# Side-chain replacements in a minibinder against an ABC transporter ATP-binding protein

The target is an ABC transporter ATP-binding protein from Alphaproteobacteria.

Target sequence: MAGEHNLTRSSSSSATLPDTVILSVENLDVCFAPDAANPVRAVKNVSLQISHGETLALVGESGSGKSVTAMTIMRLTEFDGARITGGRILMRMKDHSIVDLTKLSDKRIEALRGFELSIVFQDPMSSLNPVFTVADQIMEAVIRHQKKTAREARQIALNVLKLVRVPDAERRLDQYPHQLSGGMRQRVMIAMALACRPSLMILDEPTTALDVTIQAQILDLVRALQREIGMAVLFITHDMGVVAEIADRVCVMLKGEIVETGPVHDIFNNPKHRYTRALISAVPRLGSMADKQGPEKFPLLVYEEEQALTGAAQ

Starting binder: MRRKFKFKSYEEALEAIKELFKRAQKYEEKIKKSNKPKNRRKYDELQDDLDEAVKIARKFYDEER

All structures and binding outcomes here were computed, and none was measured in an experiment.

## 1. E28I

With E28I, in the binder's first helix, computed binding went down. The glutamate had formed a salt bridge with target R185 and a hydrogen bond to the backbone of target G182. Isoleucine could make neither and lay against target E305 instead. Binder Q25 picked up a hydrogen bond to R185, apparently too little to compensate. The starting design remained the parent.

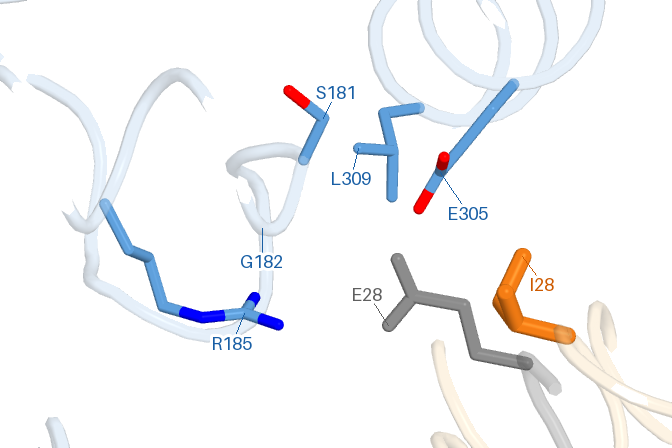
E28I near target G182, R185 and E305, with the old side chain in gray, the new one in orange and target residues in blue. These views use one predicted model apiece and draw its polar contacts as dashes; only those that persist from model to model count as bonds in the text.

## 2. E28H

E28H was predicted to weaken binding sharply. Histidine is polar but lacks the negative charge that complements target R185, and it found no lasting partner. In the second helix, binder A57 and R58 also lost touch with target V131, so the disturbance seemed to spread. The parent kept E28.

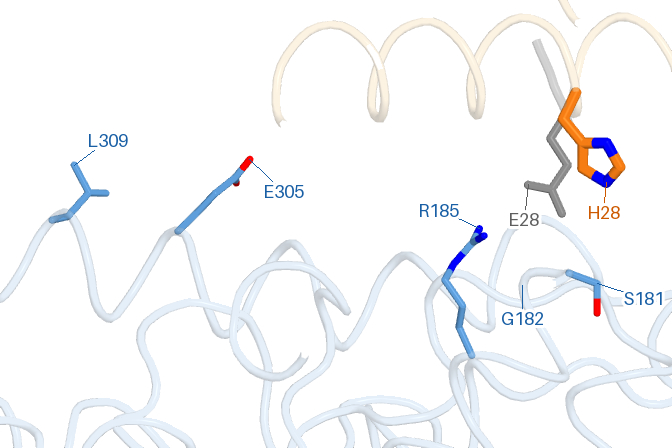
E28H with target G182, R185 and E305.

## 3. F21R + R40T

Computed binding fell steeply with F21R + R40T. In the first helix, F21 had nestled among target M125, P177, H178 and R185, whereas arginine reached only M125. Position 40, in the second helix, had no regular target contact with either residue. Trading an aromatic ring for a positive charge near R185 was the likelier cause, though neither replacement was tested alone. Both were dropped.

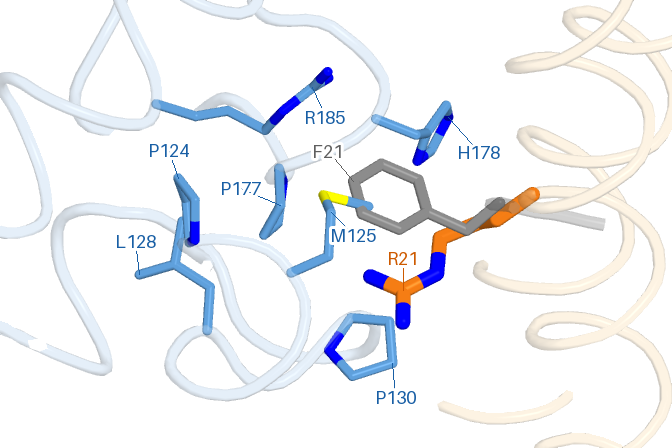
F21R among target M125, P177, H178 and R185.

## 4. Q25L

Q25L was predicted to strengthen binding. In the first helix, glutamine had only grazed target P124 and R185, while leucine settled against P124 and M125. Proline and methionine offer a nonpolar surface, which probably suited leucine better than a polar amide.

The surrounding contacts shifted too. Binder L14 moved from target P130 to V131, binder I17 gained V131, and binder F21 gained P130. Binder E28 lost its hydrogen bond to target G182, and binder K32 its salt bridge with target D211, so those links appeared expendable. This variant became the parent.

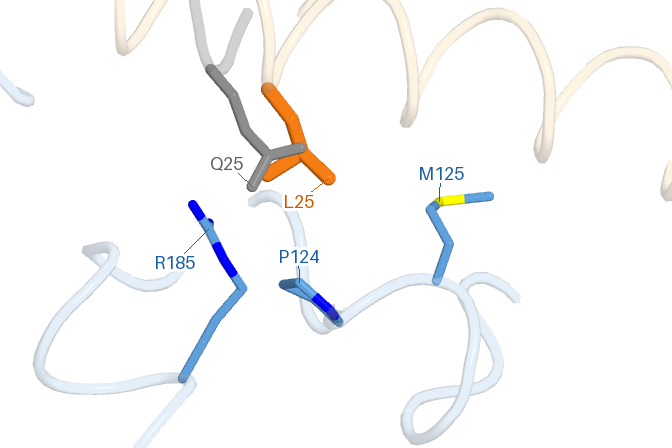
Q25L beside target P124, M125 and R185.

## 5. K18A

K18A lowered computed binding. The lysine, in the first helix, had rested against target M125, which alanine hardly reached. Binder Y10 also lost contact with target V131. Lysine's long hydrocarbon stem can cover a nonpolar neighbor, and that cover may have mattered in this parent. K18 stayed.

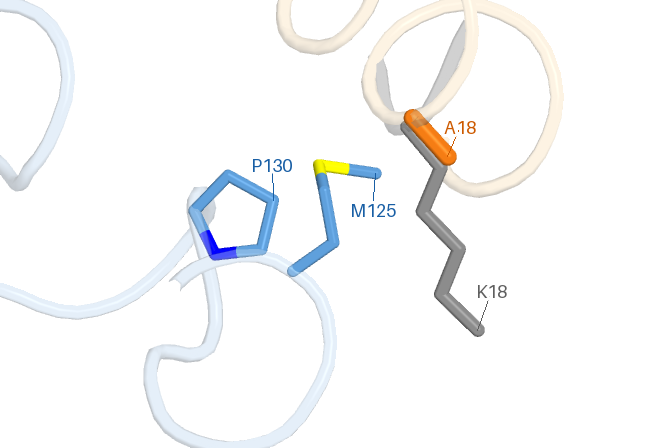
K18A with target M125 and P130.

## 6. Y10V + L25D

Y10V + L25D, both in the first helix, produced a large drop in computed binding. Valine no longer reached target V131 as tyrosine had. Aspartate formed a salt bridge with target R185 but gave up leucine's contacts with P124 and M125. The parent's salt bridge between binder R58 and target D136 disappeared as well.

The new charge pair apparently could not offset these losses, although the blame could not be divided between the replacements. Neither was kept.

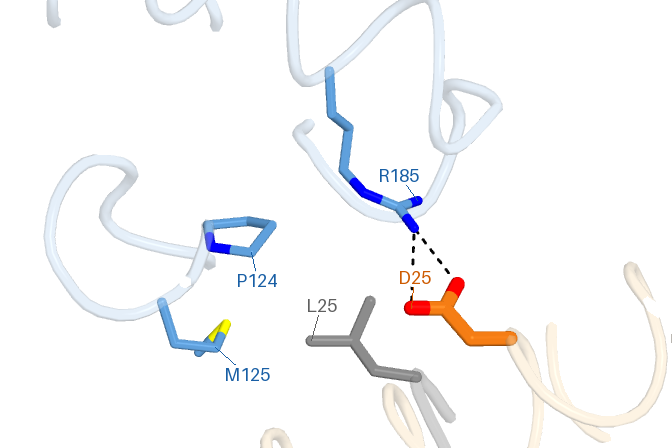
L25D beside target P124, M125 and R185.

## 7. E11K

Computed binding was essentially unchanged by E11K. Neither side chain at this first-helix position engaged the target consistently, which probably explained why reversing the charge was tolerated. The parent retained E11.

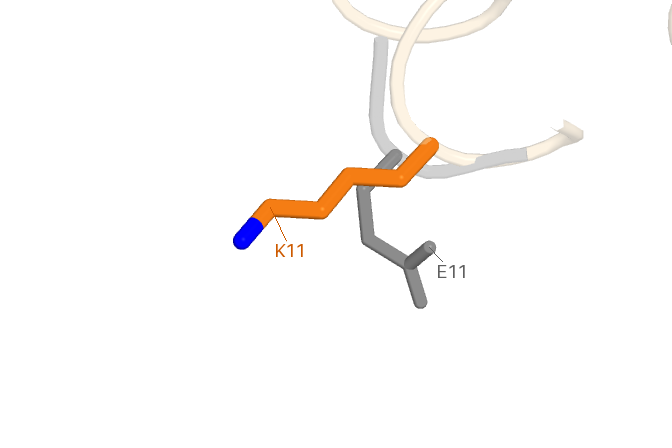
E11K, with no target residue close enough to be drawn.

## 8. L25F

L25F was predicted to weaken binding. Phenylalanine kept the contact with target P124 but leaned on R185 in place of M125, and binder L14 and I17 came away from target V131. Being hydrophobic was evidently not enough here, and the larger, flat ring may have seated the first helix less well. Leucine stayed.

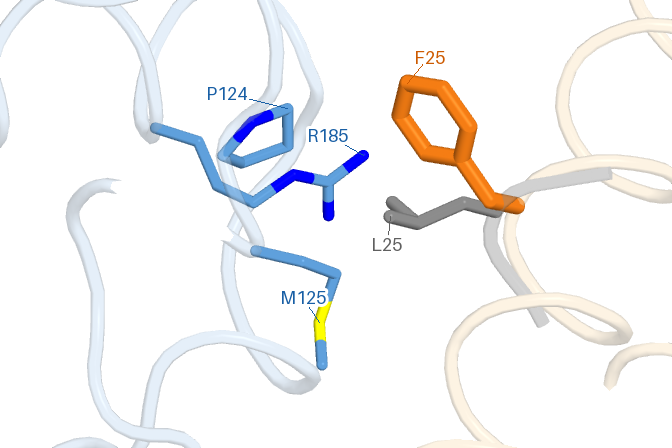
L25F with target P124, M125 and R185.

## 9. I17T + V54I

Computed binding went up with I17T + V54I. In the first helix, threonine preserved isoleucine's contacts with target P130 and V131. In the second, V54 had touched target Y176, and the longer I54 reached P130 and V131 as well. Binder K18, K22 and A57 gained contacts with target P130, M125 and V131, respectively. Binder D51 lost its hydrogen bond to target Q179, and binder R58 its contact with Y176.

Fuller coverage of the nonpolar target loop was a plausible explanation. Isoleucine may have filled a gap, threonine may have made room, or both, since no variant separated them. The pair was carried forward as the new parent.

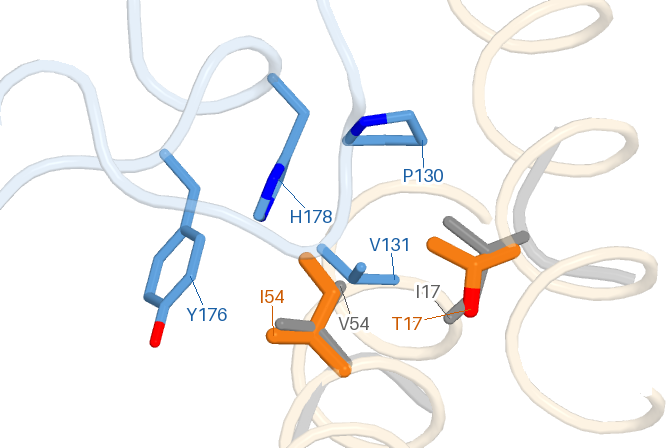
I17T + V54I around target P130, V131, Y176 and H178.

## 10. E28K + R58V

E28K + R58V was predicted to weaken binding severely, and the binder could no longer be placed reliably on the target. In the parent, first-helix E28 had paired with target R185, while second-helix R58 had paired with target D136 and lain against F132. Lysine would bring a like charge toward R185, and valine could not form a salt bridge. Either could have contributed, but the uncertain structure left this as inference. Both were discarded.

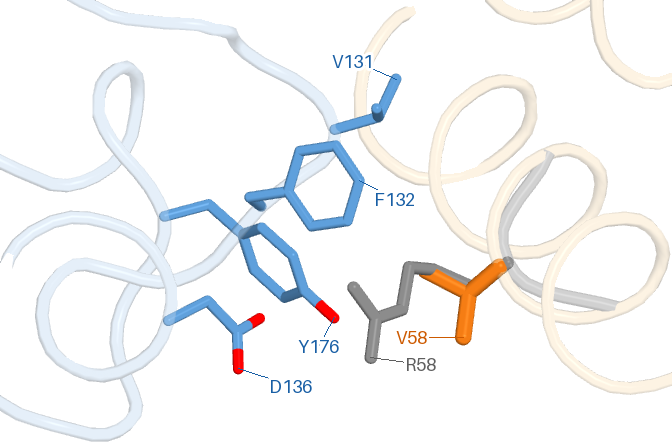
R58V laid onto the parent's pose, with target V131, F132, D136 and Y176.

## 11. L14H + R40Q

L14H + R40Q left computed binding about level. In the first helix, histidine kept leucine's contact with target V131 and also met N129, forming a hydrogen bond. Position 40, in the second helix, still had no persistent partner. The new bond may have merely repaid the cost of taking polar groups out of water. The parent did not change.

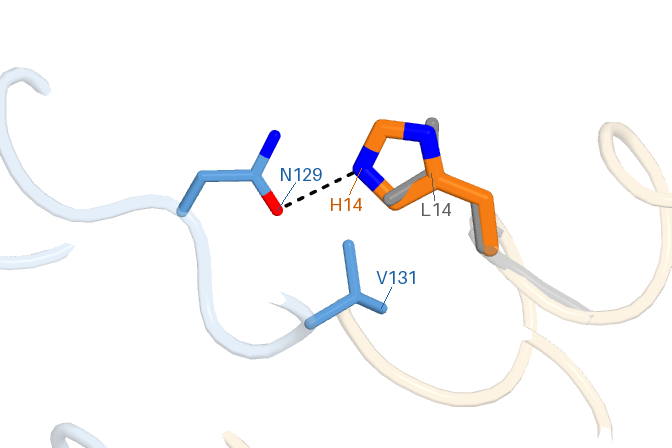
L14H next to target N129 and V131.

## 12. K6H

K6H made no appreciable difference to computed binding. This binder loop position made no sustained target contact as lysine or histidine, so there was probably little to gain or lose. K6 was retained.

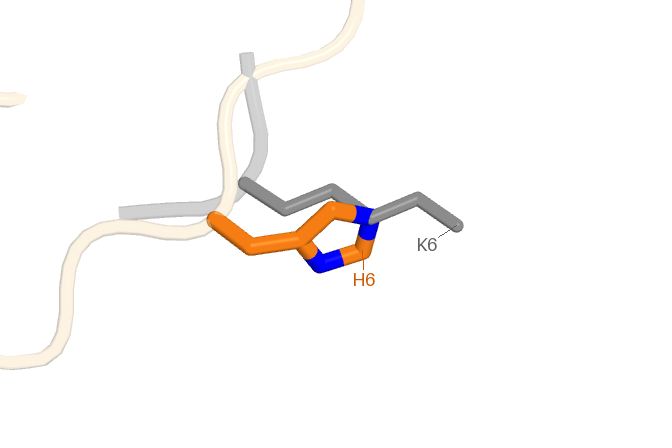
K6H, with no target residue near enough to show.

## 13. R58L

R58L reduced computed binding. From the second helix, arginine had both lain along target F132 and formed a salt bridge with D136. The shorter, uncharged leucine only brushed V131, F132 and Y176, and binder Y10 lost its contact with V131. Despite the nonpolar neighbors, the site seemed to favor a long side chain with a positive tip. The parent kept R58.

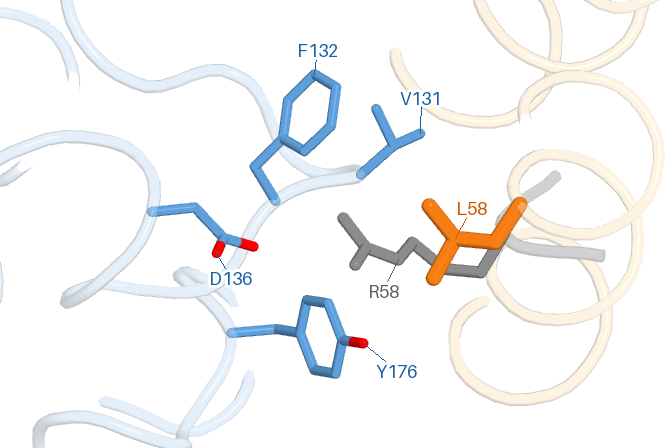
R58L among target V131, F132, D136 and Y176.

## 14. L50F

With L50F, in the second helix, computed binding dropped heavily. Both side chains touched target H178, but in the variant binder D51 lost its hydrogen bond to that histidine and binder I54 lost contact with target P130. The bulkier ring may have pushed the helix out of position, costing its neighbors their contacts. L50 remained.

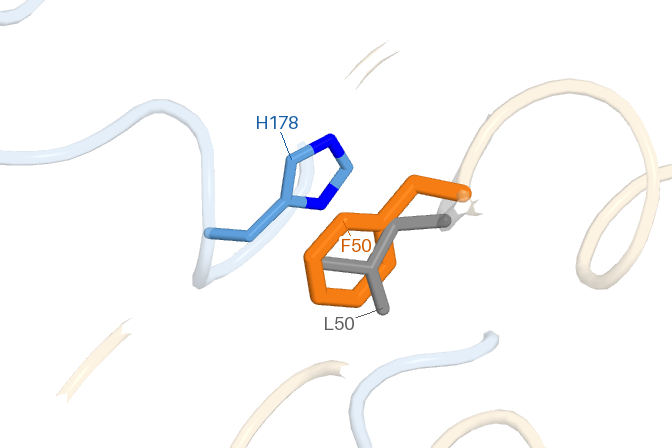
L50F beside target H178, with the old binder laid onto the new pose.

## 15. E29Q

Computed binding held steady with E29Q. The first-helix glutamate had only skimmed target A209, whereas glutamine, whose amide can donate hydrogen bonds, formed one to that residue's backbone. The contacts did not explain why this brought no benefit. The replacement was not adopted.

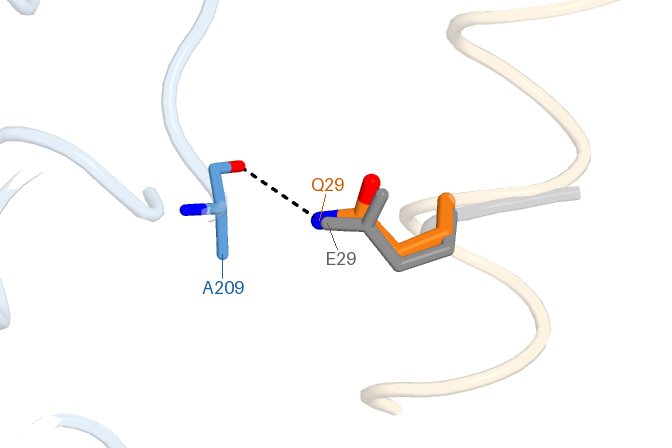
E29Q next to target A209.

## 16. L14H

L14H alone also left computed binding about where it was. Histidine again touched target V131 and N129 and hydrogen-bonded to the latter. This suggested that position 14 accepted either residue, and that R40Q had not been masking a gain in variant 11. The parent kept leucine.

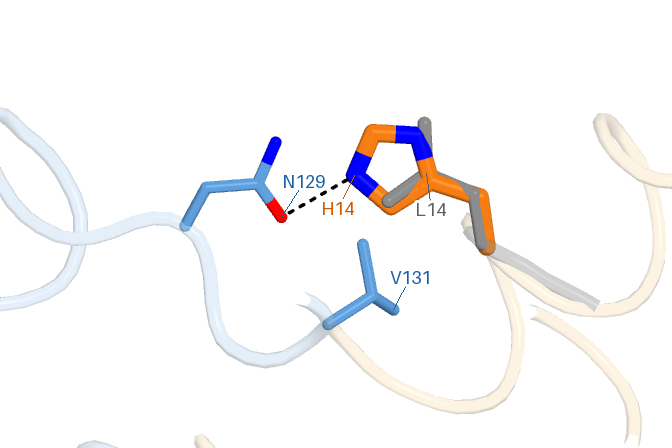
L14H with target N129 and V131.

## 17. L14H + K18A

L14H + K18A had no clear effect on computed binding. Histidine once more hydrogen-bonded to target N129 and touched V131. A turn along the helix, alanine made only glancing contact with target M125 and P130, which lysine had covered.

K18A had lowered computed binding in variant 5, but that was on an earlier parent and without L14H. Either difference might have cushioned the loss, and the contacts did not settle which. The parent was retained.

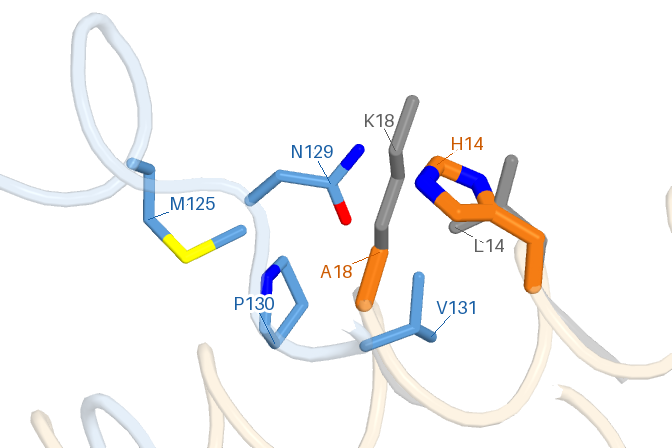
L14H + K18A with target M125, N129, P130 and V131.

## The best design and what the target favored

The best design was variant 9, carrying I17T + Q25L + V54I. It was predicted to bind more strongly than the starting design, and its interface was modelled with confidence.

Final binder: MRRKFKFKSYEEALEATKELFKRALKYEEKIKKSNKPKNRRKYDELQDDLDEAIKIARKFYDEER

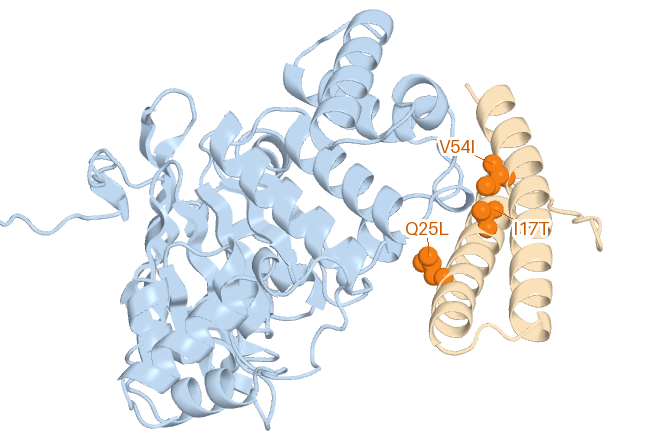
The final complex, with the target in pale blue, the binder in pale orange and side chains that differ from the start as orange spheres.

The predictions favored well-fitted coverage of the target's nonpolar surface. On the binder's first helix, that meant leucine at 25 against target P124 and M125, and probably an aromatic ring at 21 among target M125, P130, P177, H178 and R185. Binder T17 and I54, favored as a pair, covered target P130 and V131. Binder Y10, L14 and A57 also met V131, and binder Y61 met target F132. Position 14 tolerated histidine, while the value of lysine at 18 depended on context.

Around this patch, the predictions favored an acidic residue at binder position 28 facing target R185, and arginine at 58 reaching target D136 and F132. At target H178, they favored leucine at binder position 50, alongside binder Q47 and the hydrogen bond from binder D51.

They argued against removing either salt bridge, against phenylalanine at 25 or 50 and, less certainly, against charged residues at 21 or 25. Extra hydrogen bonds from 14 or 29 and replacements away from the target at 6 or 11 offered no predicted gain.